# Refining a helical minibinder against the chaperone Tir

The target is the molecular chaperone Tir from the Bacteroidota/Chlorobiota group: MAATRTEEDLDTFQTISNWLGDIGLITTKTDPEDALFVVEDEERGISNLVIDCEDPIVEIQQAIMGVPEGADTEHLFERLLQMNGALVHGAFVLSEDGTQIRFRDTLRLATLDLEELRGTINALHFGLEEYGDELIDLRRSLD

The starting design is a 75-residue minibinder: ELSDEELYERYERYRRRQRRRRRRLEESERGGRPTKADIIQDAQEANAGLDEEDDALTALEAYEALKRYRRRRRR

The two are predicted to dock like this:
């Protein structure tokens, strides 16, 4: 049976929606039944950021760059691992099919509050500020 | 090096592309709601510049272009 939305799940959706607004993110798409948000803030480099609430986890991810089939990725992956060592929250990860690098973080729904959500958003923003130019150069080196 | 006007035009083209993509998702599902998987897939594809047009910016490139444009305007 597919999970039925309860009153508690709808309250959670509204709470997270309010927190996203407090953080200054613009919601471009939602699915209230499945507690899914797509948000943006161009000034912070947040574009098509997916926030997916599936108890007990909130998964937060944004696609950063594509990885061409057959590319020589040894240096790219080494740098991504080094960048992850410096990130305070979240990580740059490889998609399961190997075609994309994404920023990804997970939070526990039971302890989630505004400041935990803000922390992930700040980490994404700072990761793009600190590493964005290098990521662009790395992507171009794969051509 | 791109002029301020050229940087802004590339960024605006990226923004128009994002708006068109969102509209197409809505239109393709007029008879029903998009699935969660459809929404996630669209979000993941939208950042990558998959249109294959000349000068198509990825989301990361668009952010960098916007930052450069705004820095130049502040002087």
């Amino acid at each position: 049976m597919a999970a039925t939305r309860t009153e508690e799940d709808l309250d959670t959706f509204q709470t997270i929606s309010n927190w996203l607004g407090d953080i200054g993110l613009i919601t471009t798409k939602t699915d209230p039944e499945d507690a899914l948000f797509v948000v943006e803030d161009e000034e912070r480099g947040i574009s098509n950021l997916v926030i997916d609430c599936e108890d007990p986890i909130v998964e937060i991810q944004q696609a950063i760059m594509g990885v061409p089939e057959g590319a020589d990725t040894e240096h790219l992956f080494e740098r991504l691992l080094q960048m992850n060592g410096a990130l305070v929250h979240g990580a740059f990860v490889l998609s399961e099919d190997g075609t994309q690098i994404r920023f990804r973080d997970t939070l526990r729904l039971a302890t989630l509050d505004l400041e935990e959500l803000r922390g992930t958003i700040n980490a994404l923003h700072f990761g793009l500020e600190e590493y964005g130019d290098e990521l662009i150069d790395l992507r171009r080196s794969l051509d | 090096e791109l002029s301020d006007e050229e940087l802004y035009e590339r960024y605006e083209r990226y923004r128009r592309r994002q708006r068109r993509r969102r509209r197409r998702l809505e239109e393709s599902e007029r008879g029903g709601r998009p699935t969660k998987a459809d929404i996630i897939q669209d979000a993941q594809e939208a950042n990558a510049g998959l249109d294959e047009e000349d000068d198509a910016l990825t989301a990361l490139e668009a952010y960098e272009a916007l930052k450069r444009y705004r820095r130049r305007r502040r002087r």

The site has two main parts. Binder helix 2 lies across the target's strands, meeting Leu36, Ala63 and Arg102, while helix 3 covers a helical patch formed by target Leu128, Leu135 and Ile136. Helix 1 adds mostly polar contacts. Acidic target residues, including Glu40, Glu42, Asp52, Glu54 and Glu129, pair with the binder's lysines and arginines.

All structures and binding changes described here are computed predictions, with none measured in the laboratory. Each round makes replacements in the template, the best binder design so far.

## 1. Glu26Asp/Gln44Phe

Glu26Asp/Gln44Phe gives a predicted gain and becomes the template. On helix 2, Gln44 hydrogen-bonds to the backbone of target Ala63. Phenylalanine gives up that bond but packs against target Val50, Gln61, Ala63 and Arg102, suggesting that this strand surface suits a broad ring. On helix 1, Asp26 forms a salt bridge with target Lys29, which the glutamate only grazes. Either replacement could supply the gain.

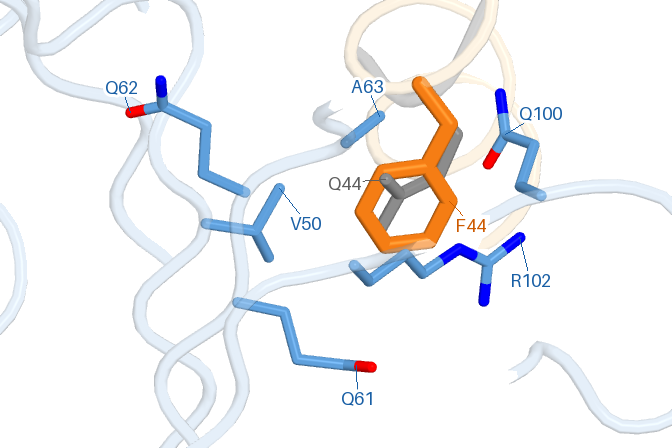
Gln44Phe beside target Val50, Gln61, Ala63 and Arg102, with the old side chain gray, the new one orange and target residues blue. These views use one predicted model apiece and draw its polar contacts as dashes; the text counts only contacts that most of the models share.

## 2. Glu61Val/Glu64Ser

Glu61Val/Glu64Ser scores far below the template and is dropped. On helix 3, Val61 still touches target Ile136 but cannot keep the salt bridge to target Arg140. Ser64 replaces a like-charge encounter with target Asp133 by a hydrogen bond, yet loses packing on target Gly132 and Ile136. The lost bridge and packing may outweigh the relief from repulsion.

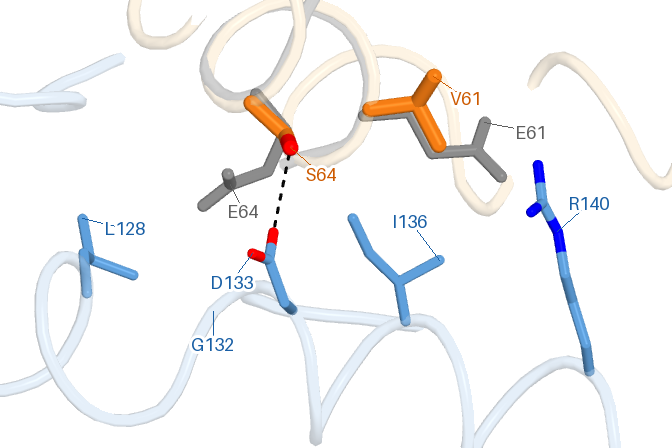
Glu61Val/Glu64Ser with target Gly132, Asp133, Ile136 and Arg140.

## 3. Ala59Lys/Glu64Arg

Ala59Lys/Glu64Arg brings a large predicted loss, so the template stands. Locally, helix 3 looks improved: Lys59 packs against target Ser47, and Arg64 pairs with target Glu129 and Asp133. On helix 1, however, Gln18 loses target Asn48, and Arg22 loses target Thr28 and Glu40. The longer side chains may shift how the whole binder sits.

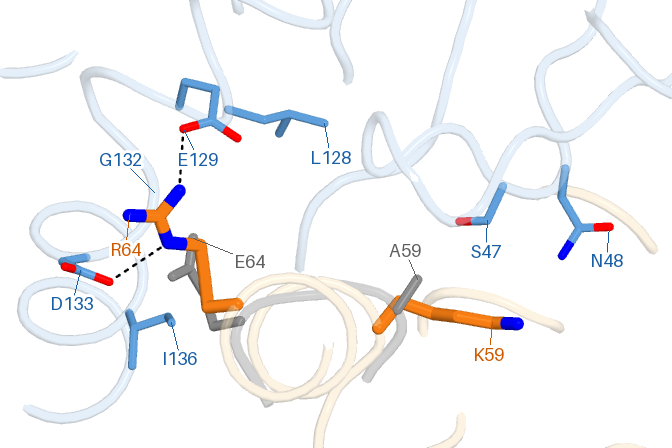
Ala59Lys/Glu64Arg with target Ser47, Glu129 and Asp133.

## 4. Arg15Phe/Glu64Arg

Arg15Phe/Glu64Arg is predicted to bind worse and is set aside. Phe15 on helix 1 rests against target Glu42, which the template's arginine scarcely reaches. Arg64 again bridges to target Glu129 and Asp133, and binder Arg68 also pairs with that aspartate. These added contacts do not explain the loss.

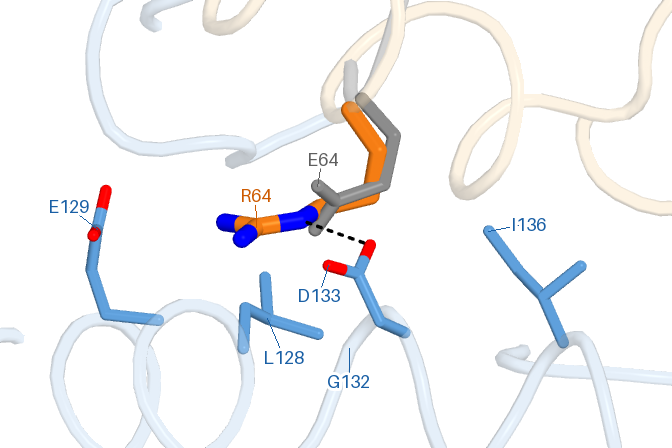
Glu64Arg with target Glu129, Gly132, Asp133 and Ile136.

## 5. Phe44Glu/Leu60Tyr

Phe44Glu/Leu60Tyr is predicted to be severely damaging and is discarded. The complex cannot be modelled reliably, so the new contacts are unknown. Glutamate puts a charge where the ring covers target Val50 and Ala63, and tyrosine may be too bulky where Leu60 meets target Leu135 and Ile136.

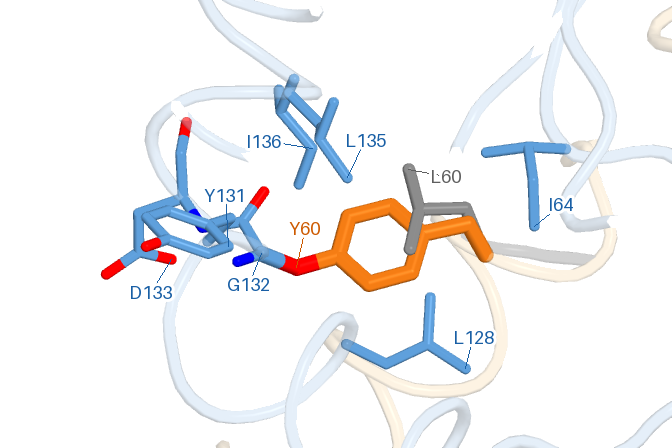
Leu60Tyr with target Leu128, Gly132, Leu135 and Ile136.

## 6. Phe44Leu/Asn47Asp

Phe44Leu/Asn47Asp is expected to hurt greatly, and neither replacement is kept. Leu44 retains much of the ring's packing but loses target Ala63. Nearby on helix 2, Asn47 hydrogen-bonds to the backbones of target Ser47 and Ala63. Aspartate lacks the amide donor and loses both backbone bonds, although it bonds to the side chains of target Ser47 and Asn48. A weaker hold around target Ala63 is a plausible cause.

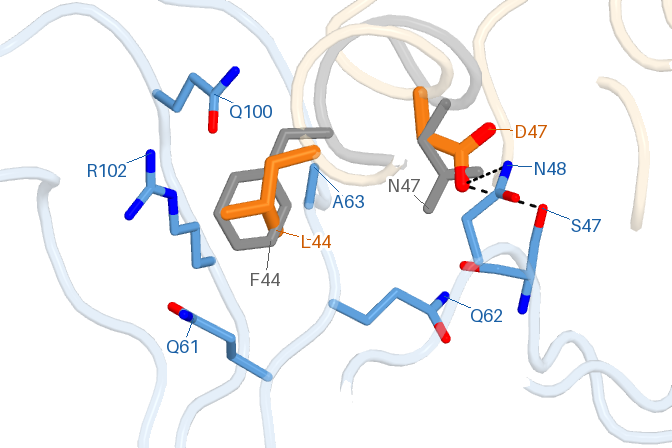
Phe44Leu/Asn47Asp with target Ser47, Asn48, Gln61, Ala63 and Arg102.

## 7. Tyr63Arg/Glu64Met

Tyr63Arg/Glu64Met scores below the template, which stays in place. On helix 3, Arg63 turns the tyrosine's hydrogen bond with target Glu129 into a salt bridge, but no longer covers target Leu128. Met64 removes the like charge near target Asp133 while losing target Gly132. As in round 2, better charge matching seems not to repay the lost contacts.

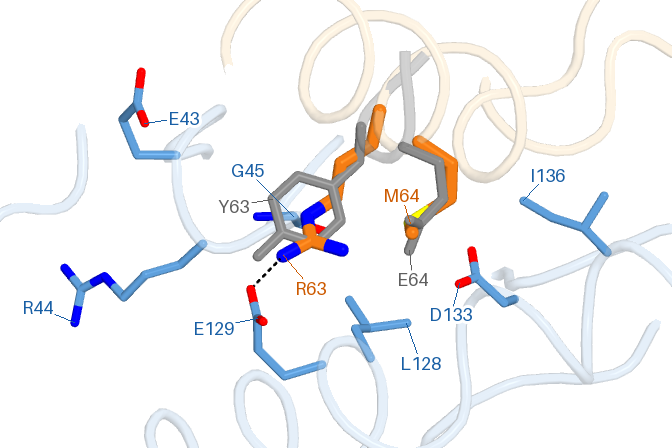
Tyr63Arg/Glu64Met with target Arg44, Leu128, Glu129 and Ile136.

## 8. Tyr11Asn/Lys36Ile

A large predicted loss rules out Tyr11Asn/Lys36Ile. No dependable binding arrangement emerges, leaving only the old contacts as a guide. Tyr11 on helix 1 hydrogen-bonds to target Glu42, and Lys36 on helix 2 bridges to target Asp52 and Glu54. Asparagine may be too short for the first role, and isoleucine has no charge for the second.

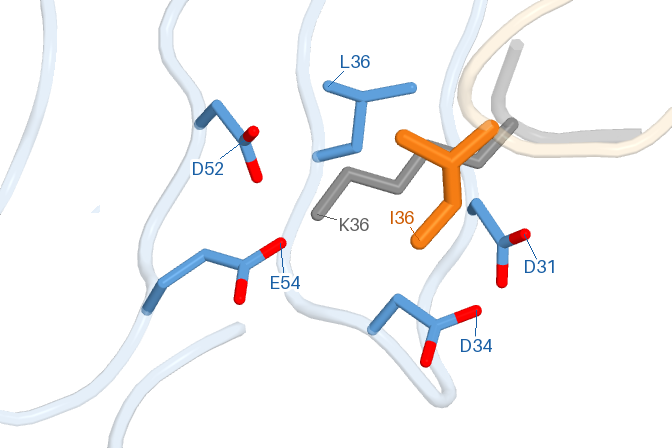
Lys36Ile with target Asp34, Leu36, Asp52 and Glu54.

## 9. Tyr14Phe/Tyr63Trp

Tyr14Phe/Tyr63Trp is predicted to be advantageous and is carried forward. Trp63 preserves packing against target Arg44, Gly45 and Leu128. It rests on target Glu129 instead of hydrogen-bonding to it, and bonds to the backbone of target Glu42. Binder position 14 only brushes target Ser47 with either ring, so tryptophan is the likelier contributor, though it is not tested alone.

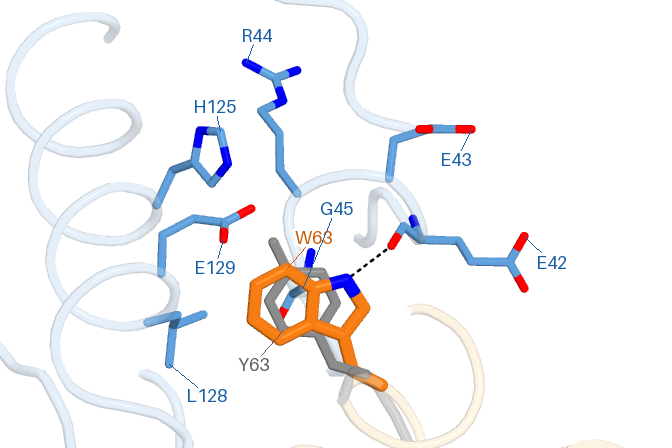
Tyr63Trp with target Glu42, Arg44, Gly45, Leu128 and Glu129.

## 10. Arg22Leu/Phe44Leu

Arg22Leu/Phe44Leu is expected to hurt and is not adopted. Leu22 forfeits the salt bridge to target Glu40 and most contact with target Thr28. Leu44 regains a backbone hydrogen bond to target Gln100, lost in round 9, but leaves target Val50 and Ala63 uncovered. Leucine again appears to cover the strands less well than a ring.

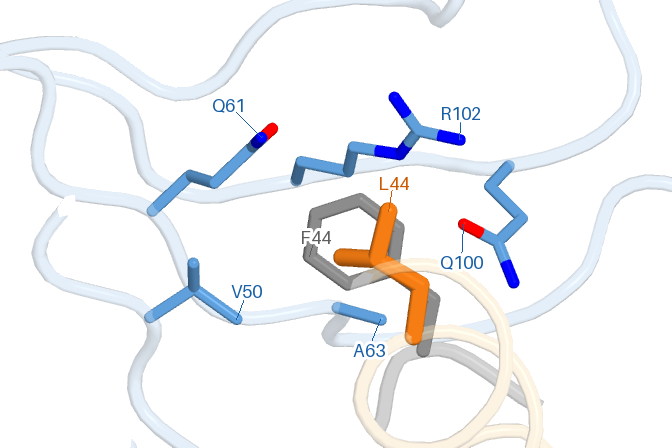
Phe44Leu with target Val50, Gln61, Ala63, Gln100 and Arg102.

## 11. Thr58Tyr/Arg70Asn

With Thr58Tyr/Arg70Asn, the design is predicted to bind worse, and the template is retained. Thr58, just before helix 3, lightly touches target Ile64, whereas tyrosine finds no lasting partner. Asn70 loses the arginine's salt bridges to target Glu42 and Glu43, probably the greater cost on this acidic surface.

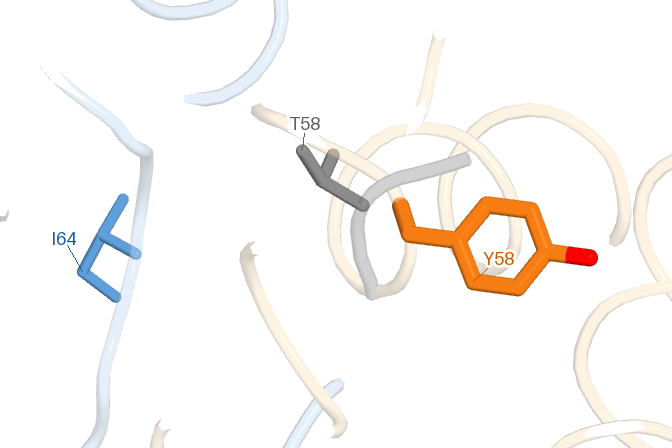
Thr58Tyr with target Ile64.

## 12. Asp26Gln/Ile39Glu

Asp26Gln/Ile39Glu yields a predicted loss and is dropped. Neutral Gln26 gives up the salt bridge to target Lys29. On helix 2, Glu39 still meets that lysine but loses the isoleucine's hydrophobic contact with target Leu36. Binder Arg22 also disengages from target Thr28 and Glu40, suggesting that this end of the interface loosens.

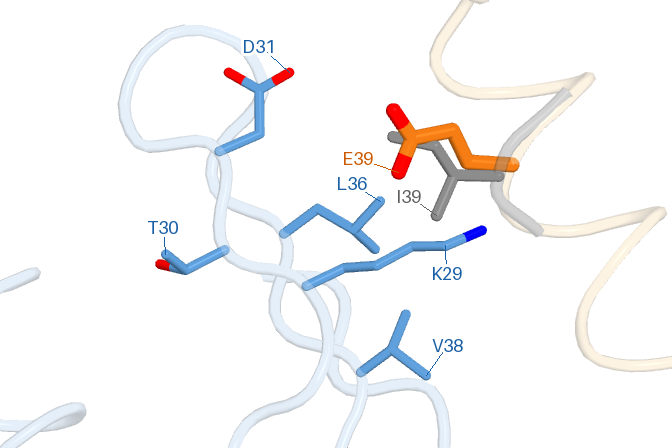
Ile39Glu with target Lys29, Asp31, Leu36 and Val38.

## 13. Ala56Pro/Ala59Gly

Ala56Pro/Ala59Gly scores above the template and takes its place. The contacts offer little explanation: binder position 56 has no stable partner, and position 59 only skims target Ser47 before and after. Proline may stiffen the segment leading into helix 3, while glycine may allow a closer approach.

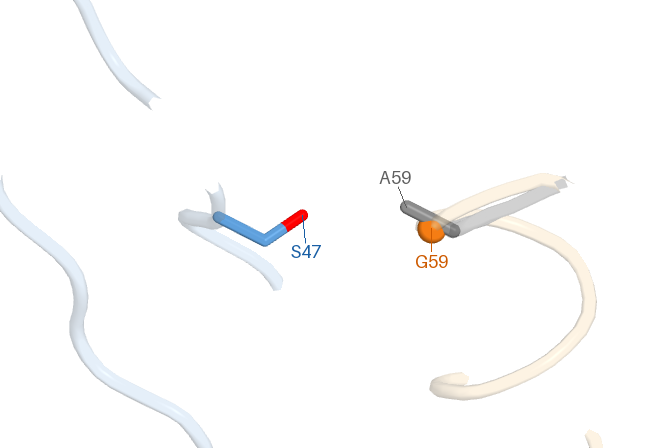
Ala59Gly with target Ser47.

## 14. Phe44Tyr/Arg68Leu

Phe44Tyr/Arg68Leu is predicted to be tolerated without a clear gain, so the template is unchanged. Tyr44 keeps the ring's packing and adds a hydrogen bond to target Gln61, while Leu68 on helix 3 loses a salt bridge to target Asp133. The effects may cancel, or both may be small.

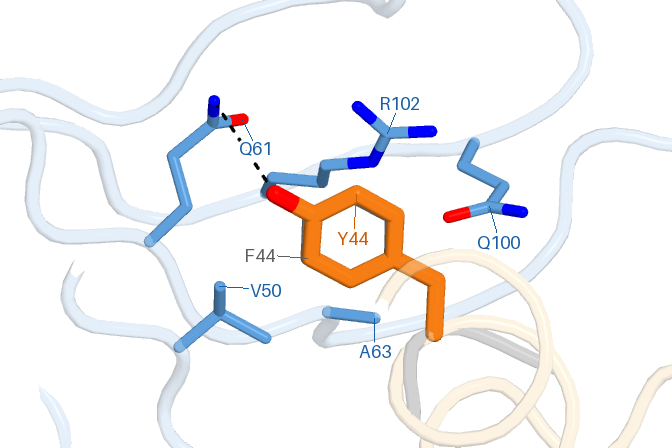
Phe44Tyr with target Val50, Gln61, Ala63 and Arg102.

## 15. Asp4Ala/Pro34Val

Asp4Ala/Pro34Val is expected to help, and both replacements enter the template. Neither new residue holds a target contact, although the old proline, in the loop before helix 2, grazes target Lys29. Binder Leu25 now packs against that lysine. The benefit may be indirect, through an adjusted loop or less negative charge facing an acidic target.

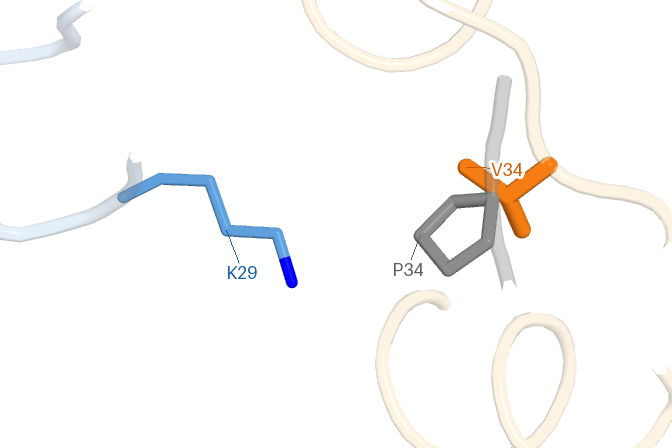
Pro34Val with target Lys29.

## 16. Leu25Phe/Gly59Arg

Leu25Phe/Gly59Arg is predicted to bind far worse and is discarded. Phe25 meets target Lys29 as leucine does, and Arg59 gains packing and a hydrogen bond with target Ser47. Elsewhere, binder Arg15, Lys36 and Leu50 lose interactions with target Glu40, Asp34 and Gln100, respectively. This echoes round 3: a long side chain at position 59 may displace the binder, although neither round isolates it.

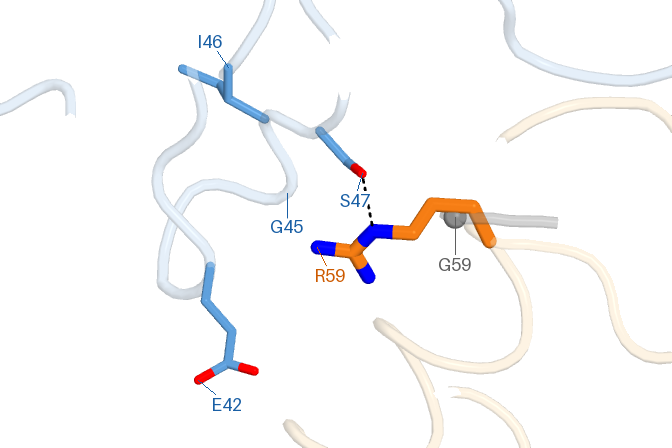
Gly59Arg with target Glu42, Gly45, Ile46 and Ser47.

## 17. Thr58Ser/Arg68Glu

Thr58Ser/Arg68Glu scores about level with the template and is not carried forward. Ser58, like threonine, makes only glancing contact with target Ile64. Arg68 has no persistent partner in this template, and neither does glutamate, which may be why reversing the charge matters little.

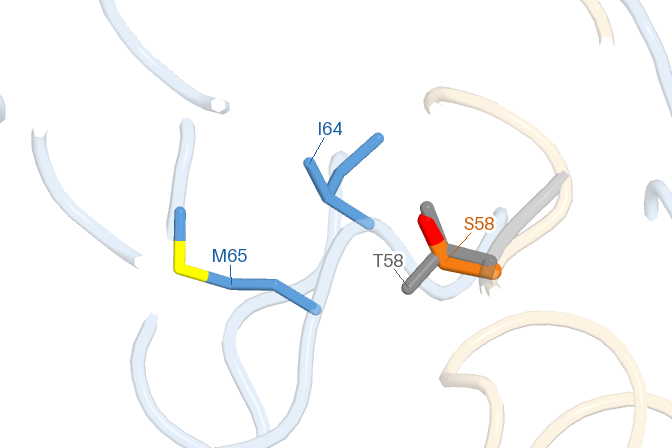
Thr58Ser with target Ile64 and Met65.

## 18. Gly31Ala/Thr58Ser

Gly31Ala/Thr58Ser leaves predicted binding essentially unchanged, and the template stays. Position 31 on helix 1 does not engage the target with either residue, and Ser58 again just brushes target Ile64. A new backbone hydrogen bond between binder Ala48 and target Gly66 brings no evident benefit.

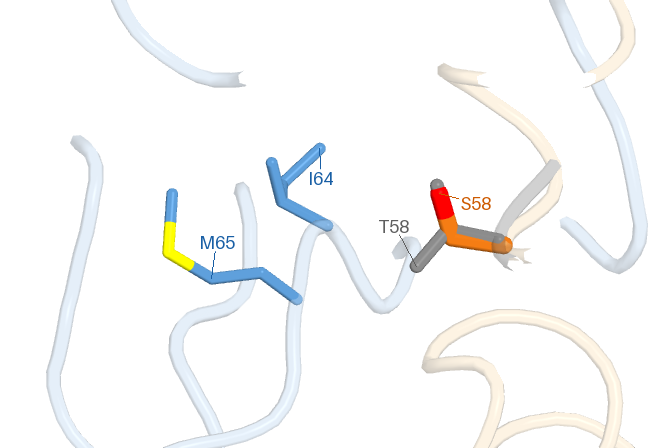
Thr58Ser beside target Ile64 and Met65.

## What this target wants from a binder

The best design comes from round 15 and carries Asp4Ala/Tyr14Phe/Glu26Asp/Pro34Val/Gln44Phe/Ala56Pro/Ala59Gly/Tyr63Trp. It is predicted to bind far better than the start, with a confidently modelled interface.

Its sequence is: ELSAEELYERYERFRRRQRRRRRRLDESERGGRVTKADIIQDAFEANAGLDEEDDPLTGLEAWEALKRYRRRRRR

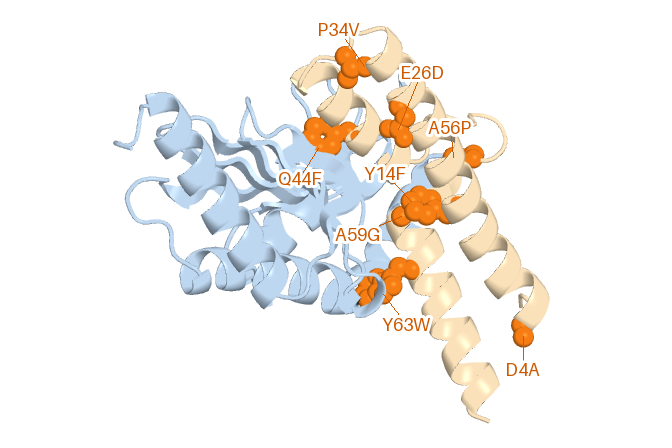
The final complex, with the target pale blue, the binder pale orange and side chains that differ from the start as orange spheres.

Because replacements come in pairs, preferences at single positions are inferences. On helix 2, the predictions favor an aromatic ring at 44 over target Val50 and Ala63, an amide at 47 to bond with the target backbone, and hydrophobic Ile39 against target Leu36. On helix 3, they favor leucine at 60 against target Leu135 and Ile136, tryptophan at 63 beside target Gly45 and Leu128, and a very small residue at 59.

Around this packing, the predictions favor complementary charges: binder Lys36 against target Asp52 and Glu54, binder Arg70 against target Glu42 and Glu43, and binder Asp26 against target Lys29. Binder Glu64 is worth keeping despite its acidic neighbor, since every design replacing it scores below its template. Binder position 68 appears permissive.

The changes to avoid are long side chains at 59, loss of the rings at 44 and 63, and removal of the charges at 36 and 70. In these predictions, a new salt bridge or hydrogen bond seldom compensates for disturbed packing.